# Nanobody substitutions against a Bacillota carrier domain

The nanobody covered a mostly helical surface of a carrier domain-containing protein from Bacillota, with hydrophobic side chains in the middle, acidic loops to one side and basic residues to the other. All structures and shifts in binding described here were computed, and none was tested experimentally.

Target sequence: MTEQEFIEKMQEEVLDTDSEIVLDMALTDVEEWDSLSFVSFIAMAKESGFTNVNREAVNKAVTIKDLYELVK

Starting nanobody: QVQLVESGGGLVQPGGSLRLSCAASGFTISSYNMIWVRQAPGKGPEWIAYIESSGDILRDDSTKGRFTISRDNAKNTLYLQMTSLKPEDTALYYCARFFGKRSWYSYRGPGTQVTVSS

In silico complex, binder last:
């Protein structure tokens, strides 16, 4: 998916936030990144056709960009 | 009218077991992704188990396989079987239709309280 599509899905589906999200943000600095965000990301990735995205792949992510690399 | 009603909670001693039920009405449970989420006082929501409409299941590793999600499509009911309960499992347990984090606020039941204490 495009970077713009990814950011919109992150805001709407994964984080449920109106805050600006940029790729360089560390996940630890994103207040909305929580247990529900974690499962929401995996569900969104699978729905978008990225069936290899699992718990292990997401656990390795440190930044928003690391998540984007799983679904681009 | 979409409704979800959780039941089966209560007071249980450590090491005990409970089965939570989530009766759905106004929609067909097998057509949606469903989730169990718990929330202890003063803490954020924590996903426990997730089942897709296809039947694929994803579990939170923190429960170490002690909790099992299932559904009975004929009864339009979602279940959470909990075993080896610990005091840290004390929380309000919710079921919800799940299509992203935002749905958590709109498509959940009122919850059922599980209290694990000696």
């Amino acid at each position: 998916m495009t970077e713009q599509e990814f950011i919109e899905k992150m805001q709407e589906e994964v984080l449920d936030t109106d805050s600006e999200i940029v790729l360089d943000m560390a996940l630890t600095d994103v207040e909305e990144w929580d247990s529900l965000s974690f499962v929401s990301f995996i569900a969104m990735a699978k729905e978008s056709g990225f069936t290899n995205v699992n718990r292990e792949a997401v656990n390795k992510a440190v930044t928003i960009k690391d998540l984007y690399e799983l679904v681009k | 009218q979409v409704q979800l009603v959780e039941s089966g909670g209560g007071l249980v001693q450590p090491g005990g077991s409970l089965r939570l039920s989530c009766a759905a009405s106004g929609f067909t449970i097998s057509s949606y992704n469903m989730i169990w989420v718990r929330q202890a006082p003063g803490k954020g929501p924590e996903w426990i188990a997730y089942i897709e409409s296809s039947g694929d299941i994803l579990r939170d590793d923190s429960t170490k396989g002690r909790f099992t999600i299932s559904r009975d499509n004929a009864k339009n009911t979602l279940y959470l079987q909990m075993t080896s309960l610990k005091p840290e499992d004390t929380a309000l347990y919710y079921c919800a239709r799940f299509f992203g984090k935002r749905s958590w606020y709109s498509y959940r039941g009122p919850g059922t309280q599980v209290t694990v204490s000696s």

Numbering is sequential along each chain and follows no antibody scheme. Residues belong to the nanobody unless marked as the target's. Each mutant was made from and compared with the reference, the best design up to that point.

## R102K

R102K in CDR3 left the prediction essentially unchanged. Lysine lay against target D16 and formed a salt bridge with it, as arginine had, so either positive side chain appeared to serve. The starting design remained the reference.

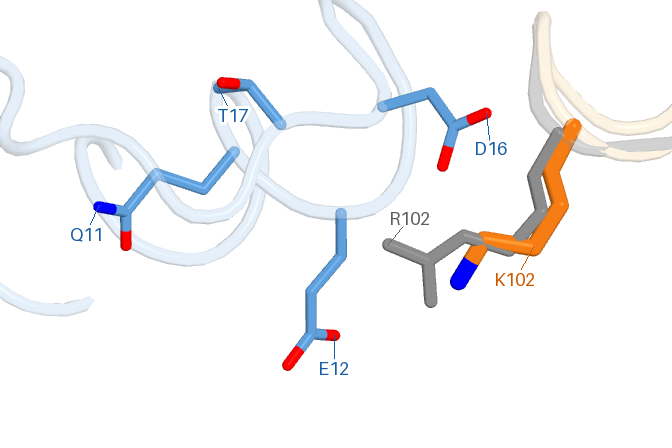
R102K near target E12 and D16, with the old side chain in gray, the new one in orange and target residues in blue. Only one of the repeated predictions is pictured each time, with dashes for its possible hydrogen bonds; the text follows the consensus of the predictions, so the two can differ.

## D56E/S103R/W104F/Y105L

D56E/S103R/W104F/Y105L was disfavored by the calculation. E56 kept the salt bridge to target K46, and F104 still rested on target L36. Position 103 made no lasting contact, L105 lost tyrosine's light touch on target D16, and I35 gained packing against target V39. The smaller ring at 104 may have covered the leucine less well, but no substitution was isolated.

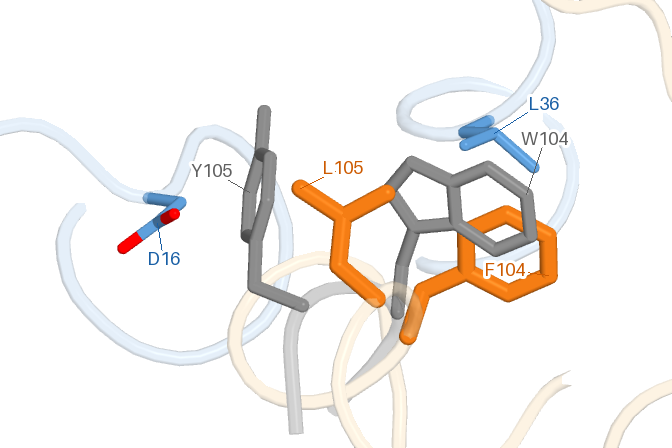
W104F and Y105L with target D16 and L36.

## Y50L/R59W/K101F/R102K

By the model, Y50L/R59W/K101F/R102K was far less likely to bind, and it could not be placed reliably on the target. In the reference, Y50 lay on target V39 and A43, the R59 backbone hydrogen-bonded to target R55, and K101 paired with target D34. Losing the ring at 50 or the charge at 101 was a plausible cause, since R102K alone had been neutral.

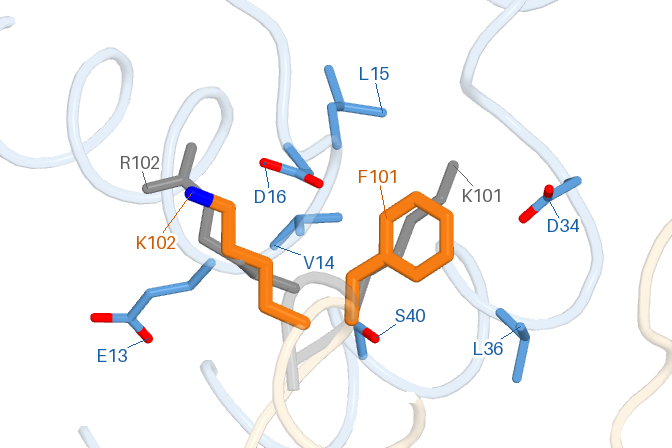
K101F and R102K with target E13, D16, D34 and L36.

## E52W

E52W in CDR2 came out ahead in the prediction and became the reference. Glutamate had formed a salt bridge with target K46. Tryptophan gave that up but packed against both target A43 and K46, while N33 gained a hydrogen bond to target E47. A broad ring probably suited the alanine methyl and the lysine's hydrocarbon stem, and D56 remained to pair with the charge.

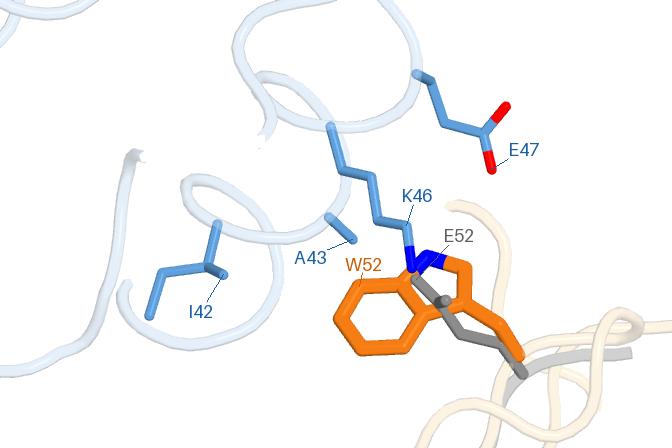
E52W with target A43, K46 and E47.

## N33Y/I35Y/F98L/W104L

The calculation strongly disfavored N33Y/I35Y/F98L/W104L and gave no dependable complex. The mutant replaced the asparagine bonded to target E47, the isoleucine grazing target V39, and the CDR3 rings covering target L36, V39 and S40. Thinner aromatic cover may have hurt, although the individual effects could not be separated.

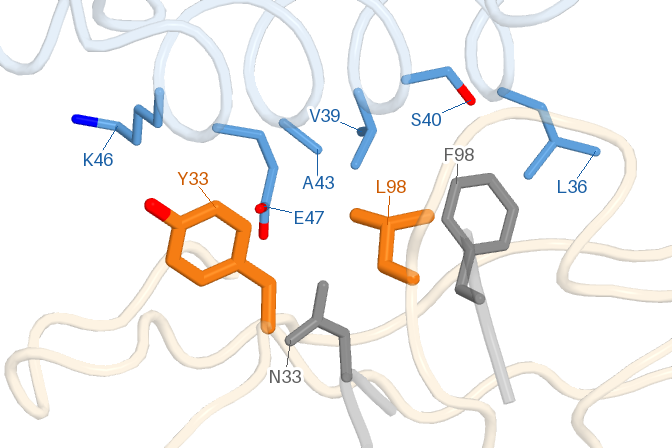
F98L and N33Y with target V39, S40, A43 and E47.

## R59D

R59D in CDR2 came out level with the reference and was not kept. Neither residue held a contact with the target, which may explain why reversing the charge mattered little. Elsewhere, D60 gained packing against target R55 and D56 lost its salt bridge to target K46.

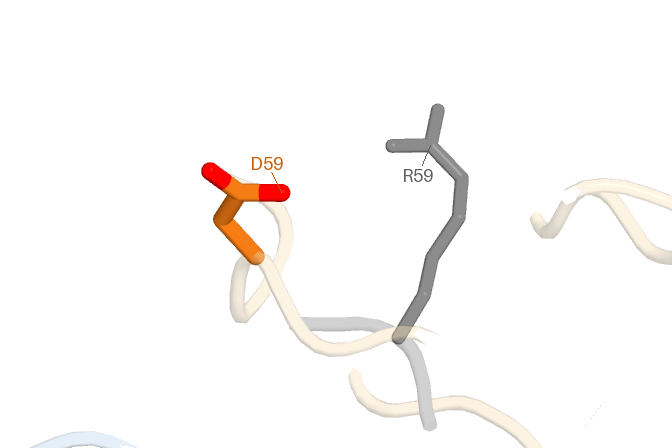
R59D, with the old binder overlaid on the new pose and no target residue near enough to draw.

## W52D

W52D fell behind in the prediction. Aspartate formed a salt bridge with target K46 but gave up the ring's packing on that residue and target A43. Although I35 picked up contact with target V39, the result suggested that covering surface was worth more at position 52 than pairing charges.

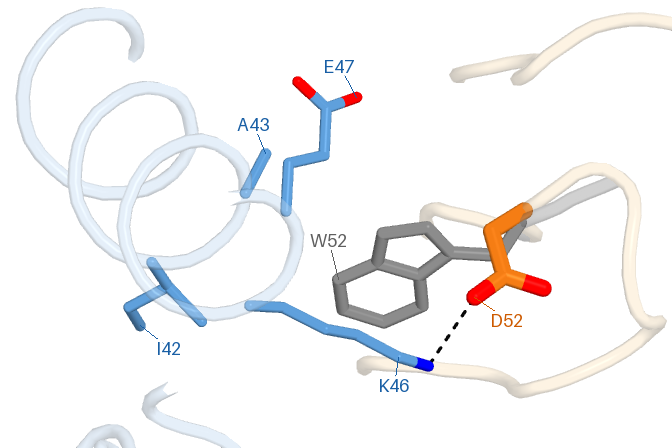
W52D with target A43, K46 and E47.

## Y50R/S54D/D56N/F98I

The model rated Y50R/S54D/D56N/F98I much less likely to bind and found no trustworthy arrangement for it. The aromatic rings at 50 and 98 had rested on target V39, D56 had paired with target K46, and S54 had made no stable contact. Removing those rings and the charge at 56 probably undermined packing and electrostatics together.

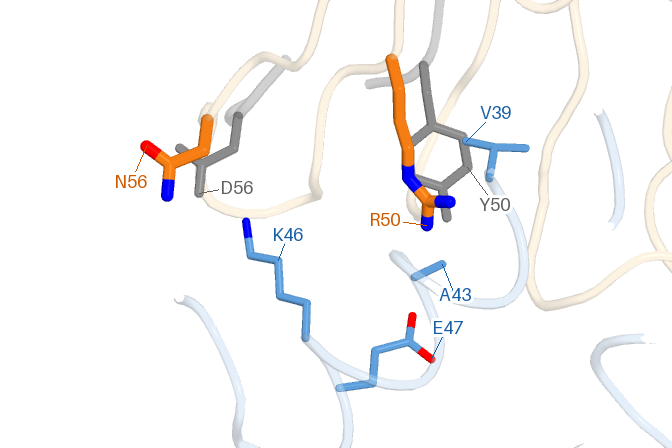
Y50R and D56N with target V39, A43 and K46.

## W52Q

W52Q was disfavored by the calculation. Glutamine only brushed target E47, whereas tryptophan had covered target A43 and K46, and the salt bridge from D56 to target K46 also disappeared. Like the acidic residues, a neutral polar side chain seemed a poor replacement for the ring.

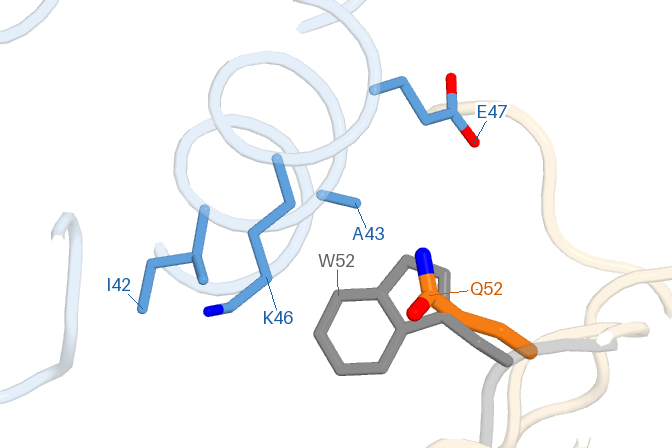
W52Q with target A43, K46 and E47.

## K101Y

With K101Y in CDR3, the nanobody was less likely to bind, by the model. The backbone hydrogen bonds to target E13 and S40 survived, and tyrosine packed against target D16, L36 and S37. Gone were the salt bridge to target D34, the hydrogen bonds to target S37 and the E32 backbone, and packing on target V14 and L15. W52 also lost contact with target A43. This oxygen-rich site apparently suited a flexible chain with a positive tip.

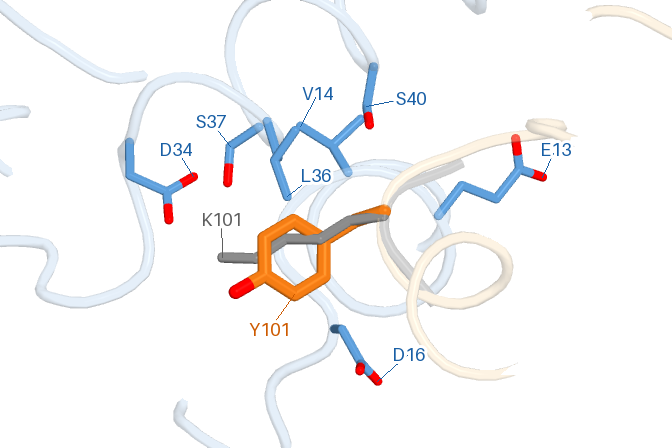
K101Y with target E13, D16, D34, S37 and S40.

## W52E/F98V/S103R/Y105L

W52E/F98V/S103R/Y105L came out far behind in the prediction, with no reliable bound structure. It reversed the favorable tryptophan substitution and shrank the side chain lying on target V39 and S40. Those changes seemed likelier causes than the ones at 103 and 105, which had had little or no contact.

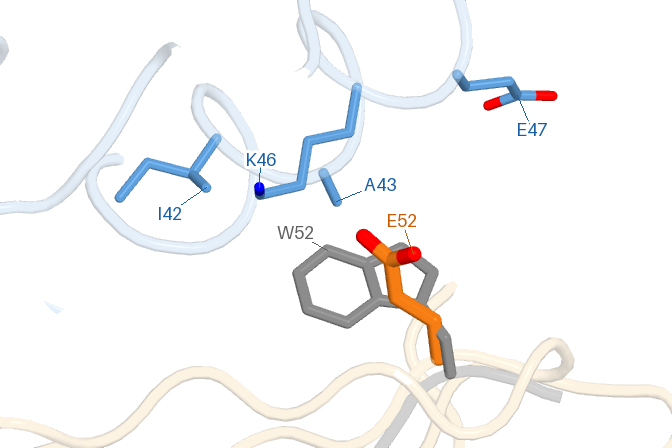
W52E with target A43, K46 and E47.

## Y50E

The calculation disfavored Y50E in CDR2. Tyrosine had lain across target V39 and A43, while glutamate scarcely reached the valine. This nonpolar patch offered a carboxylate no partner, which probably compounded the lost packing.

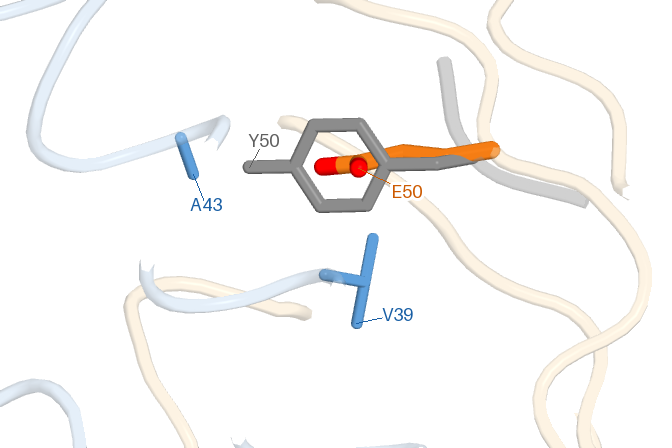
Y50E with target V39 and A43.

## F98H

F98H in CDR3 was favored by the calculation and joined E52W in the reference. Phenylalanine had packed against target V39 and S40. Histidine let go of the valine but stayed against the serine and hydrogen-bonded to it. A ring with polar nitrogens likely matched that hydroxyl-bearing spot better than a purely hydrocarbon one.

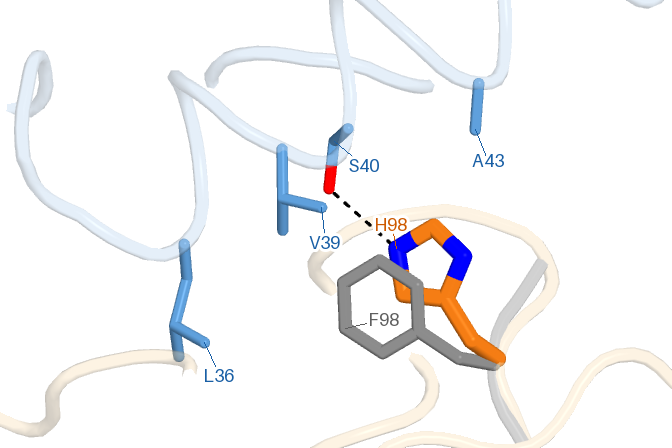
F98H with target L36, V39, S40 and A43.

## W52E/D56E/H98F/Y105R

W52E/D56E/H98F/Y105R was far less likely to bind, according to the model. E52 and E56 both paired with target K46, but the hydrogen bonds from position 98 to target S40 and from N33 to target E47 were lost. R105 made no lasting contact, and packing shifted around target L36, I42 and R55. Undoing both earlier gains probably explained much of the drop.

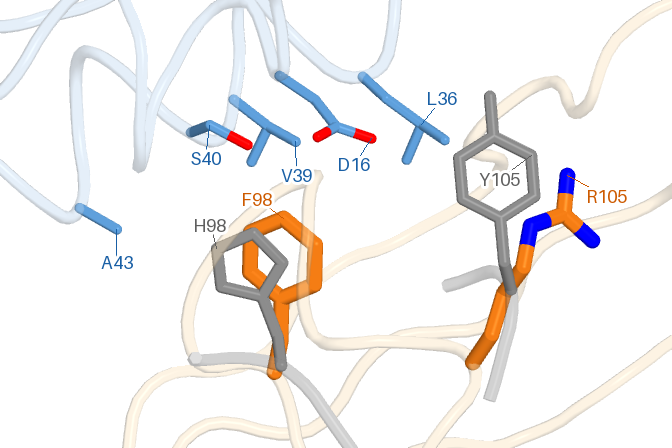
H98F and Y105R with target D16, V39 and S40.

## I35L/Y50I/L58I/R102K

I35L/Y50I/L58I/R102K finished behind the reference in the prediction. L35 and I50 both packed against target V39, but I58 drew back from target I42, and K102 lacked the salt bridge to target D16. New packing by W47 on target F38 and D61 on target R55 apparently did not compensate.

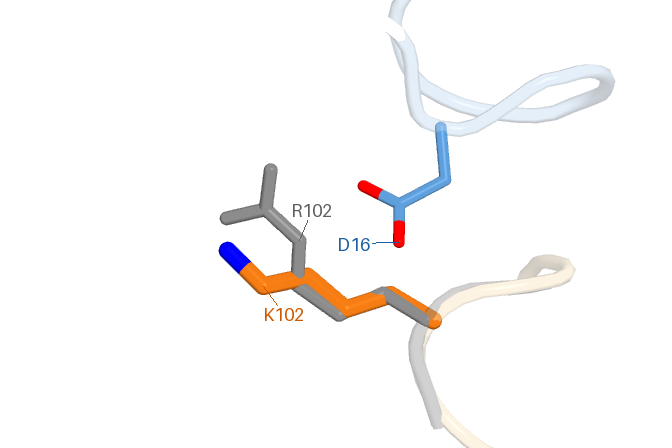
R102K with target D16.

## W52E/D56E/H98F/F99T

W52E/D56E/H98F/F99T was heavily disfavored by the calculation. Position 52 traded packing for a salt bridge to target K46, which E56 also engaged, and F98 could not hydrogen-bond to target S40. Position 99 stayed out of contact, while K101 lost its packing on target V14. The reversions at 52 and 98 were again the likeliest cause.

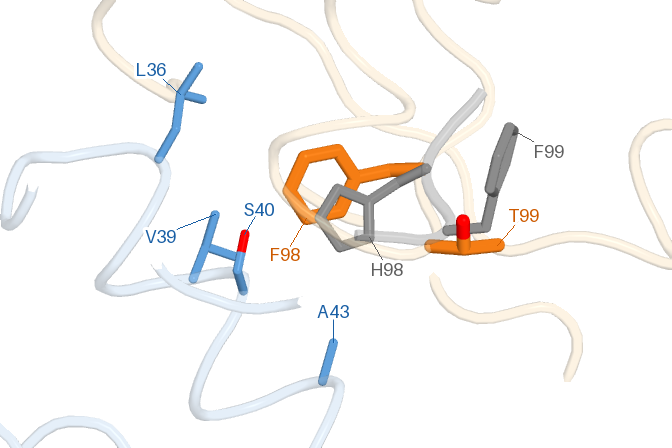
H98F and F99T with target L36, V39 and S40.

## S31D/I35Y/D56E/S106E

S31D/I35Y/D56E/S106E came out ahead in the prediction and became the reference. In CDR1, Y35 packed against target V39, which isoleucine had only grazed. E56 preserved the salt bridge to target K46, D31 and E106 made no stable contacts, and W52 lost its packing on target A43. Fuller cover of the valine may have helped, but no substitution could be credited alone, and I35Y had also appeared in a strongly disfavored combination.

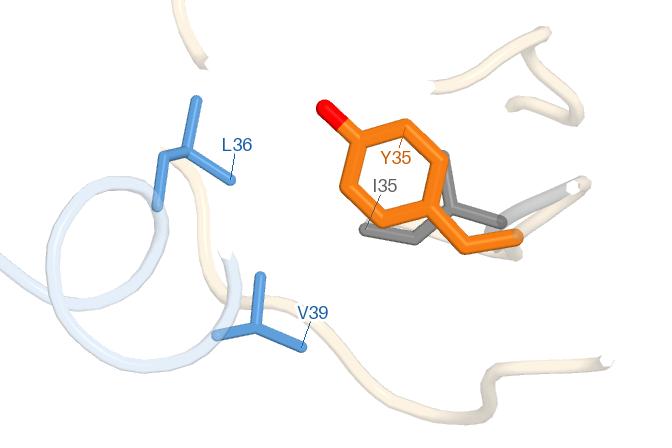
I35Y with target L36 and V39.

## S31D/I35Y/E52W/D56E/F98H/S106E

The best design overall carried these six substitutions. It came out far ahead of the start in the prediction, with moderate confidence in its modelled interface.

Final sequence: QVQLVESGGGLVQPGGSLRLSCAASGFTISDYNMYWVRQAPGKGPEWIAYIWSSGEILRDDSTKGRFTISRDNAKNTLYLQMTSLKPEDTALYYCARHFGKRSWYEYRGPGTQVTVSS

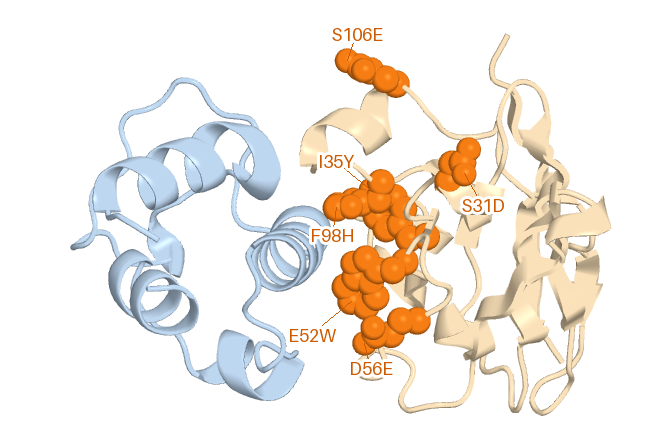
The final complex, with the target in pale blue, the nanobody in pale orange and side chains that differ from the start as orange spheres.

## What the predictions favored

Over the hydrophobic center, the predictions favored aromatic and nonpolar cover. Y35, W47 and Y50 lay on target V39; V37, P45 and W104 on target L36; and L58 on target I42. Single substitutions supported tryptophan at 52 against target K46, histidine at 98 to hydrogen-bond with target S40, and lysine at 101 among target E32, D34 and S37.

Around the edge, favored designs kept complementary charges: either acid at 56 for target K46, D60 for target R55, and a basic residue at 102 near target D16. The calculation argued against acidic or amide side chains at 52, glutamate at 50 and tyrosine at 101. Every mutant with an aliphatic residue at 98 was also strongly disfavored, although each carried other substitutions too.